The target was an AMIN-like domain-containing protein from Actinomycetes, and the sequence used may represent a single domain of it.

Target sequence: MPTLLRIRSATHAGYDRITFDFVGALPGYEVRYVDKVVEDGSGRTVTMPGRRYVQIRFEPAQAHSDSGDTAVTPRRMPLGYPMLRGYVINGDFEAVLSVALGLDDVVAFRVGEIPGTPGRIYVDVAA

Its binding site consisted mostly of β-strands, with loop residues at either end. The binder was a 70-residue minibinder whose second strand ran alongside one of those strands.

Starting binder sequence: DPDMIARIRIKLVPKGLPDEAPARETIVFPAKTRAEAEALQRAQIREIEERIREERLRLLEFEAVVIEHR

Predicted starting complex, target first:
């Protein structure tokens, strides 16, 4: 099972990057704009920084150990970057890992893979 | 939210790595109209071609579409 080790982020000239480090194979992923962020399962609206939202779904993936003893934290992170205002892990259930990004506007984004140990998936939002 | 998106998916082999270690990229450009999306896509394709040439990358896969955002 692809397992998220950590989330990293940084601002760069022209874009803000968020990076997801995985143990095991890299998961499949889908990244798209959404009108609102909801907690998986409950469907309750998630309040988070930003005016526009990008939903990432990783599958198969998890953000906790197989035993359940450890989990990626924080689940909610405000960020003070020019475009990327924060992220929320809004689901980690039945091999679907959901992470929402808060942005200030609708901008182009790029998703890339960096092979390795750990393998990485990054999302850049134009800034 | 945008009405259209231009999406490009590429699979590249970085300089000095074997074909079995490709890097995938998906690039998404939101737009209001199909014409705008197509223009953004054409510009990005030119930038990708320049990057491939400058970095001596090998392009294994390429997909470019313009679709409605749902």
């Amino acid at each position: 099972m692809p397992t998220l080790l950590r989330i990293r982020s940084a601002t760069h000239a022209g874009y803000d990057r968020i990076t997801f480090d995985f143990v095991g194979a890299l998961p499949g992923y889908e990244v798209r704009y959404v009108d609102k962020v909801v907690e998986d399962g409950s469907g309750r609206t998630v309040t988070m920084p930003g005016r526009r939202y990008v939903q990432i779904r990783f599958e198969p993936a998890q953000a906790h150990s197989d035993s359940g003893d450890t989990a990626v934290t924080p689940r909610r992170m405000p960020l003070g970057y020019p475009m990327l205002r924060g992220y929320v892990i809004n689901g980690d259930f039945e091999a679907v890992l959901s992470v929402a990004l808060g942005l200030d506007d609708v901008v182009a984004f790029r998703v890339g893979e960096i092979p390795g140990t750990p393998g990485r998936i990054y999302v850049d939002v134009a800034a | 939210d945008p009405d259209m998106i231009a999406r490009i998916r590429i699979k590249l082999v970085p300089k000095g790595l074997p074909d079995e270690a490709p890097a995938r990229e998906t690039i998404v450009f939101p737009a209001k109209t199909r014409a705008e999306a197509e223009a953004l896509q054409r510009a990005q394709i030119r930038e990708i071609e320049e990057r491939i040439r400058e970095e001596r990358l090998r392009l294994l896969e390429f997909e470019a579409v313009v679709i409605e955002h749902r």

All structures and binding outcomes described here came from computational prediction, and none was measured.

In the starting design, binder R24, T26 and V28 formed backbone hydrogen bonds with target E113, V111 and F109, respectively. Binder I27 lay against target R110, while binder F29 and P30 met the target loop spanning V106 to A108. Near the binder's termini, P2 touched target V106 and H69 touched target Y33. Each variant made one substitution in the baseline, meaning the best design up to that point.

## Variant 1: A23R

Binder A23, early in the second strand, only grazed target E113 and P115. Substituting arginine kept predicted affinity at the baseline level.

R23 came within reach of target I114 and Y122 as well, but all its contacts were marginal. It formed no salt bridge with the acidic E113, which may be why the added charge brought no benefit. Alanine was retained.

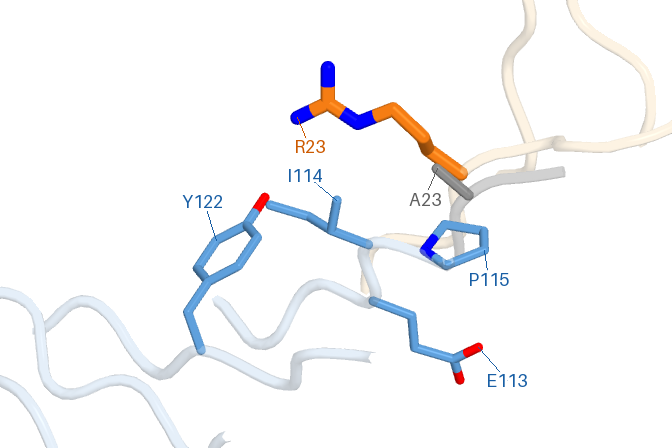
Binder A23R near target E113, I114, P115 and Y122, with the old side chain in gray, the new one in orange and target residues in blue. Only one of the repeated predictions is pictured each time, with dashes for its possible hydrogen bonds; some don't hold up in repeat predictions, and the text doesn't count them.

## Variant 2: P2F

Binder P2, in the N-terminal loop, rested against target V106. With phenylalanine in its place, predicted affinity improved greatly.

F2 touched both Y33 and V106 on the target, and binder D1 no longer sat close to the like-charged target D35. Better coverage of a hydrophobic patch and relief of that repulsion could each have contributed. P2F was carried into the baseline.

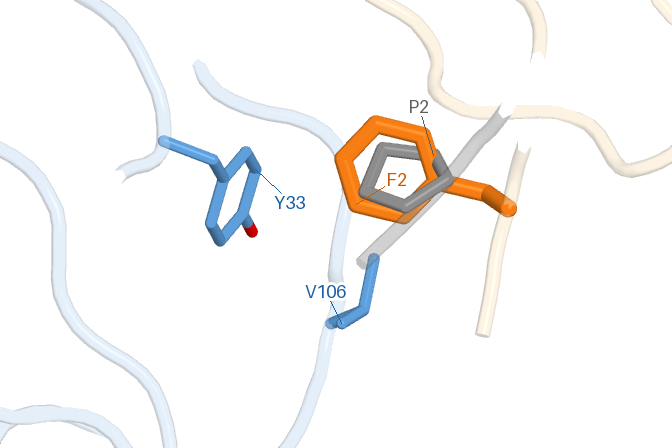
Binder P2F beside target Y33 and V106.

## Variant 3: P30K

Binder P30, at the far end of the second strand, nestled against target V106 and V107. The P30K variant showed sharply reduced binding in the prediction.

The binder could not be placed on the target with confidence, so no contacts could be assigned to the lysine. A long, charged side chain was probably a poor replacement for a compact ring against two valines, and proline's restraint on the backbone was also lost. The baseline kept P30.

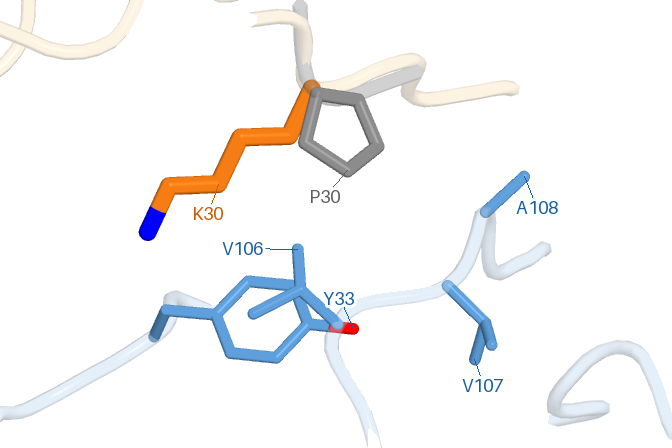
Binder P30K laid onto the earlier design's pose, with target Y33, V106, V107 and A108.

## Variant 4: I27F

Binder I27, midway along the paired strand, leaned on target R110. Introducing phenylalanine gave much tighter predicted binding.

F27 had the same partner, and a flat aromatic ring plausibly suited it better, since such rings can stack with arginine and make cation–π interactions. Elsewhere, binder D1 gained contact with target V106, and binder R24 gained a further backbone hydrogen bond to target E113. I27F joined P2F in the baseline.

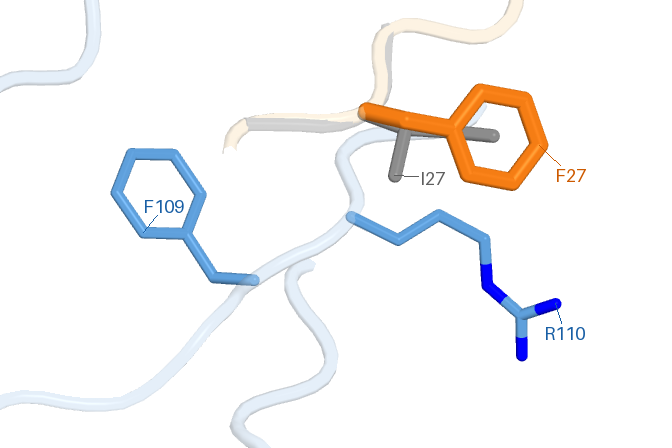
Binder I27F with target F109 and R110.

## Variant 5: V28L

Binder V28 sat against target F109 and shared backbone hydrogen bonding with it. The V28L variant was predicted to engage the target far less strongly than the baseline did.

L28 kept both interactions, and the one contact lost was between binder D1 and target V106, which hardly explained so large a drop. Valine's short, β-branched side chain favors strand geometry, and the longer leucine may have fitted or supported the strand less well. The substitution was dropped.

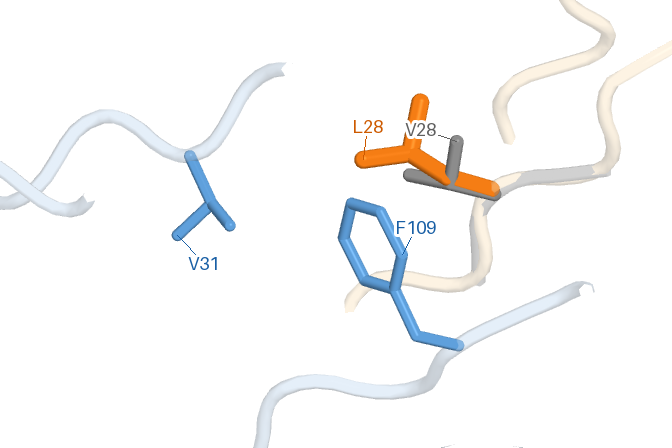
Binder V28L near target V31 and F109.

## Variant 6: E25D

Binder E25, in the second strand, made only glancing contact with target V111, G112 and Y122. Shortening it to aspartate left predicted affinity about where it was.

D25 formed a salt bridge with target R110, but binder R51 now also lay close to that arginine. The attraction and repulsion may have offset each other, or the salt bridge may have been worth little in competition with water. E25 stayed.

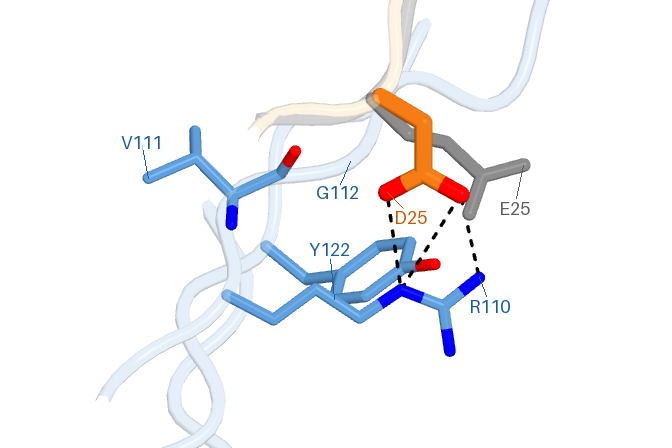
Binder E25D with target R110, V111, G112 and Y122.

## Variant 7: R24Y

Binder R24 lay against target E113 and hydrogen-bonded to it through the backbone. Replacing it with tyrosine held modelled affinity near the baseline.

Y24 preserved all of these interactions. This suggested that the position worked mainly through its main chain and did not need a positive charge opposite the glutamate. R24Y was not carried forward.

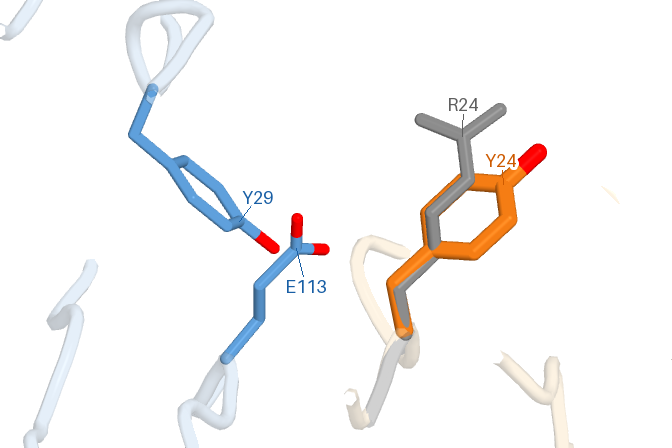
Binder R24Y beside target Y29 and E113.

## Variant 8: E25I

Binder E25, which skimmed target V111, G112 and Y122, was next changed to isoleucine. Predicted affinity worsened.

I25 touched the same residues just as lightly, and binder R24 lost its additional backbone hydrogen bond to target E113. Since aspartate had been tolerated, an acidic side chain probably suited this spot near target R110, whereas a hydrophobic one found little to bury itself against. The glutamate was kept.

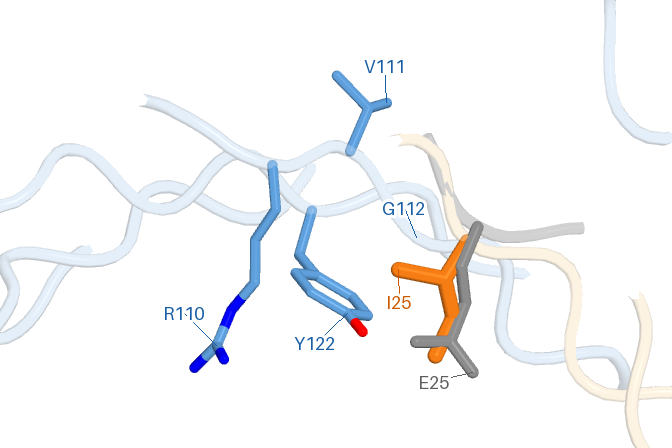
Binder E25I with target R110, V111, G112 and Y122.

## Variant 9: F29L

Binder F29, late in the second strand, covered target A108. The F29L variant showed essentially unchanged binding in the prediction.

L29 scarcely reached A108. Meanwhile, binder A21 gained contact with target P115, and target R110 acquired both a salt bridge to binder E25 and a like-charged neighbor in binder R51. Either the ring's contact was worth little or these shifts made up for it. F29 remained in the baseline.

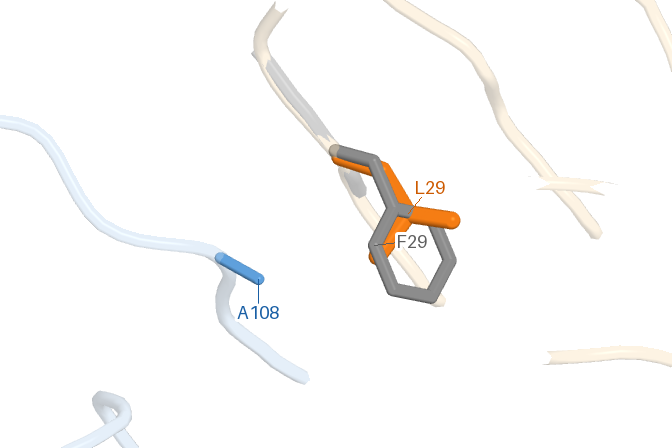
Binder F29L next to target A108.

## Variant 10: F2V

Binder F2 spanned target Y33 and V106. When valine was introduced there, predicted binding held steady.

V2 still touched both residues. Binder D1 lost its salt bridge with target R52 and its contact with V106, while binder H69 gained a hydrogen bond to the backbone of target Y33. Position 2 therefore seemed to need no aromatic ring, only a hydrophobic residue able to reach both partners, as proline had not. The baseline kept F2.

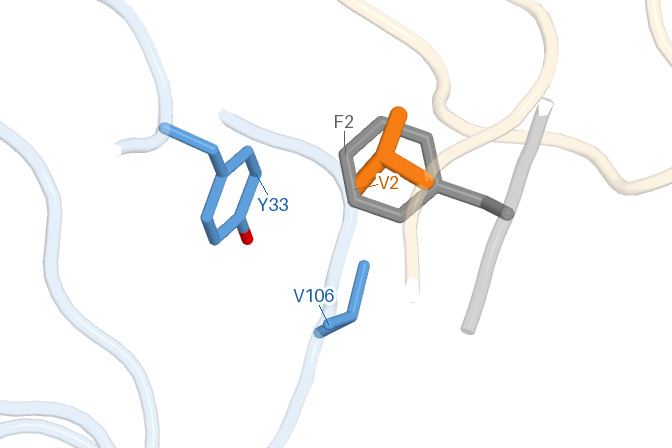
Binder F2V with target Y33 and V106.

## Variant 11: V28K

Binder V28, the strand partner of target F109, was replaced with lysine. This variant was predicted to bind much more weakly than the baseline.

K28 kept the backbone pairing and the contact with F109, and even added a hydrogen bond to the backbone of target V31. Binder R51 moved near target R110, but that had also happened in neutral variants. Taken with V28L, the result pointed to valine's compact shape and strand preference as the likely requirement. Valine stayed.

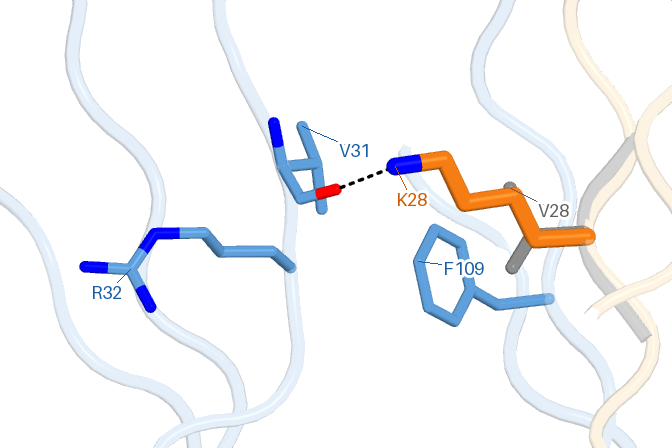
Binder V28K near target V31, R32 and F109.

## Variant 12: T26W

Binder T26 paired through its backbone with target V111. Changing it to tryptophan produced a decrease in predicted binding.

W26 maintained the pairing and added side-chain contact with target Y29 and V111, so the contacts alone did not account for the loss. The bulky indole may have been awkward to accommodate, or the strand may have missed the β-branched threonine. T26W was set aside.

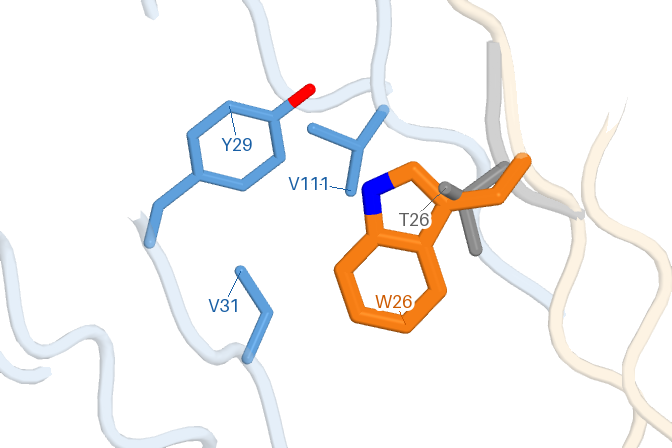
Binder T26W with target Y29, V31 and V111.

## Variant 13: H69F

Binder H69, in the C-terminal loop, rested on target Y33. Relative to the baseline, phenylalanine at this position lowered predicted affinity.

F69 also lay against Y33, leaving no clear cause in the contacts. Histidine had hydrogen-bonded to the backbone of that tyrosine in the starting design and the F2V variant, so its polarity may have been useful, although the baseline lacked that bond. H69 was retained.

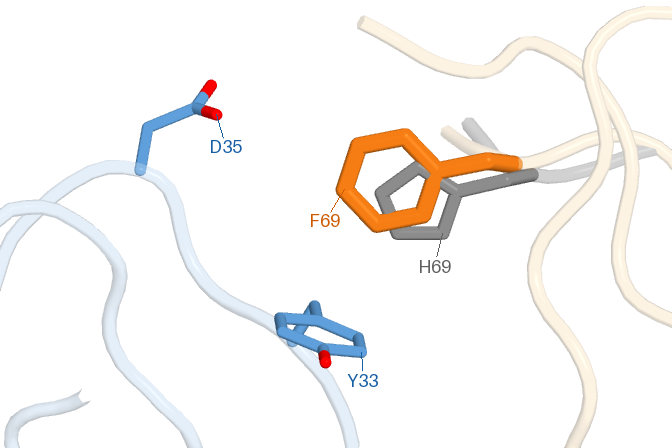
Binder H69F beside target Y33 and D35.

## Variant 14: A21W

Binder A21, in the loop leading into the second strand, brushed target P115. With tryptophan substituted, computed affinity was maintained.

W21 made fuller contact with P115. Aromatic rings often sit well against proline, but at the rim of the interface this one may have remained too exposed or mobile to add much. The substitution was not adopted.

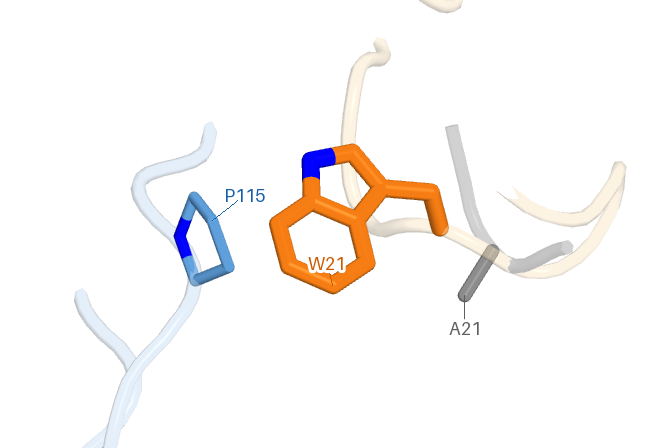
Binder A21W next to target P115.

## Variant 15: P30M

Binder P30, tucked against target V106 and V107, was changed to methionine. The variant showed greatly reduced predicted binding.

As with lysine, no reliable arrangement of the complex emerged. Because methionine is hydrophobic, charge alone could not explain both results. Proline's ring shape or its fixed backbone geometry was more likely what mattered, and P30 was kept.

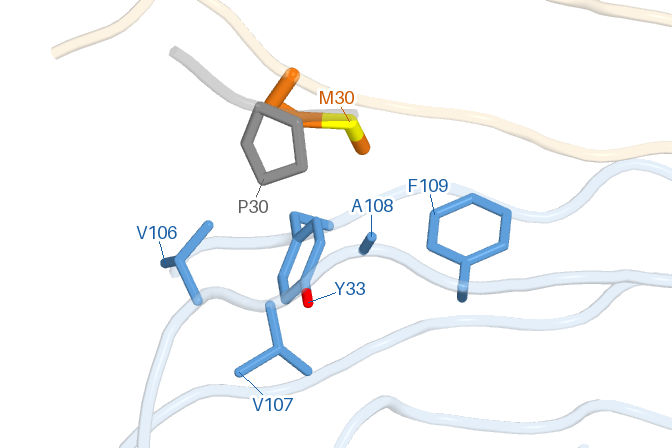
Binder P30M laid onto the earlier design's pose, with target Y33, V106, V107, A108 and F109.

## Variant 16: P22G

Binder P22, at the start of the second strand, had only faint contact with target E113. Introducing glycine led to tighter predicted binding.

G22 merely grazed target P115, so direct contact did not explain the gain. Proline restricts the backbone and lacks an amide hydrogen, and removing it may have let this end of the strand settle more comfortably beside the target. P22G entered the baseline alongside P2F and I27F.

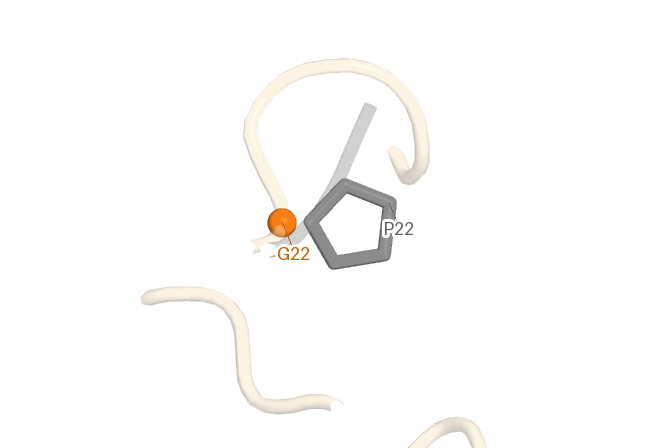
Binder P22G, with no target residue close enough to be drawn.

## Variant 17: G22Y

Binder G22, just within reach of target P115, was replaced with tyrosine. There was no appreciable change in predicted binding.

Y22 lay against target E113 and P115 and hydrogen-bonded to E113. Binder R24 and E25 gained salt bridges with target E113 and R110, respectively. On the other hand, binder A23 lost its contacts with E113 and P115, R24 lost its additional backbone hydrogen bond, and binder R51 approached R110. That residues as different as glycine and tyrosine fared alike suggested that the earlier gain came from removing proline. G22 stayed.

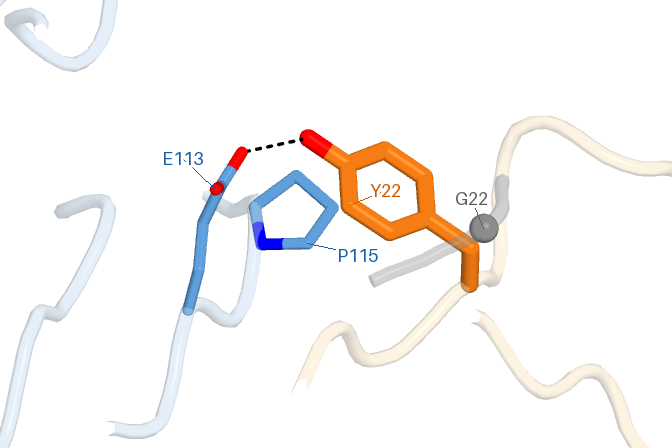
Binder G22Y with target E113 and P115.

## Variant 18: F27Y

Binder F27 lay against target R110. The F27Y variant was predicted to engage the target about as strongly as the baseline did.

Y27 kept that contact, and its hydroxyl added no new interaction with the target. This fitted the idea that the aromatic ring was the useful feature here. Phenylalanine was retained.

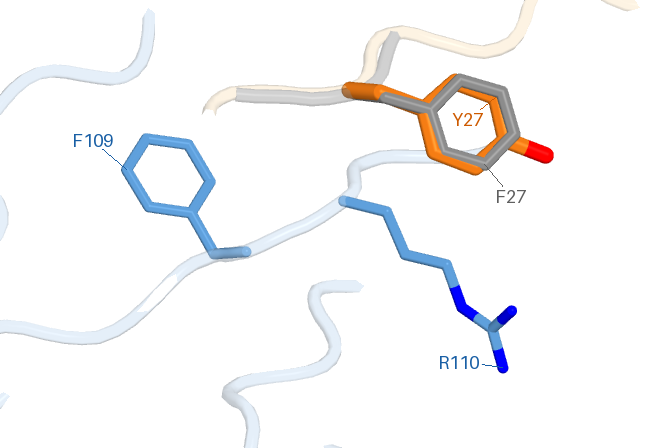
Binder F27Y beside target F109 and R110.

## The best design

The best design overall carried P2F, P22G and I27F. It was predicted to bind far better than the starting design, and its interface was modelled with confidence.

Final binder sequence: DFDMIARIRIKLVPKGLPDEAGARETFVFPAKTRAEAEALQRAQIREIEERIREERLRLLEFEAVVIEHR

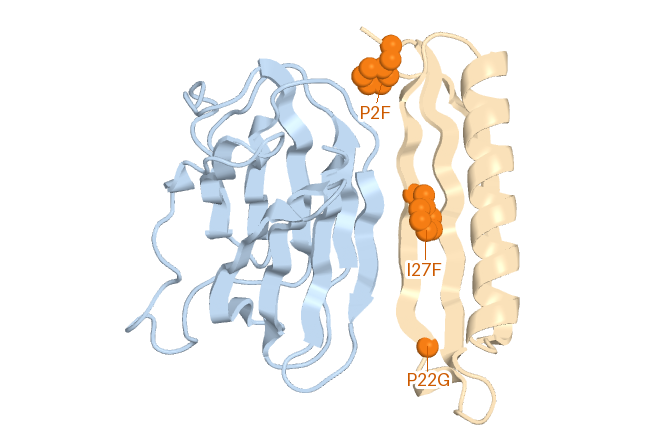
The whole final complex, with the target in pale blue, the binder in pale orange and the side chains that differ from the start as orange spheres.

## What this target wants from a binder

The predictions favored a binder strand paired with target F109, V111 and E113 through the backbones of binder positions 28, 26 and 24. They strongly preferred valine at 28 and proline at 30, where the strand met the target's V106 to A108 loop. The largest gains came from an aromatic ring at binder position 27, where phenylalanine or tyrosine could face target R110, and from a hydrophobic residue at binder position 2, where phenylalanine or valine reached both Y33 and V106 of the target.

The predictions also favored an acidic residue at binder position 25, threonine over tryptophan at 26, and histidine over phenylalanine at 69. Binder positions 21, 23, 24 and 29 each tolerated the one alternative tried.

The choices to avoid in the binder were longer side chains at 28, replacement of the proline at 30, proline at 22, a hydrophobic residue such as isoleucine at 25, and great bulk at 26. Extra contacts were a poor guide on their own, since several variants added salt bridges, hydrogen bonds or packing without any rise in predicted affinity.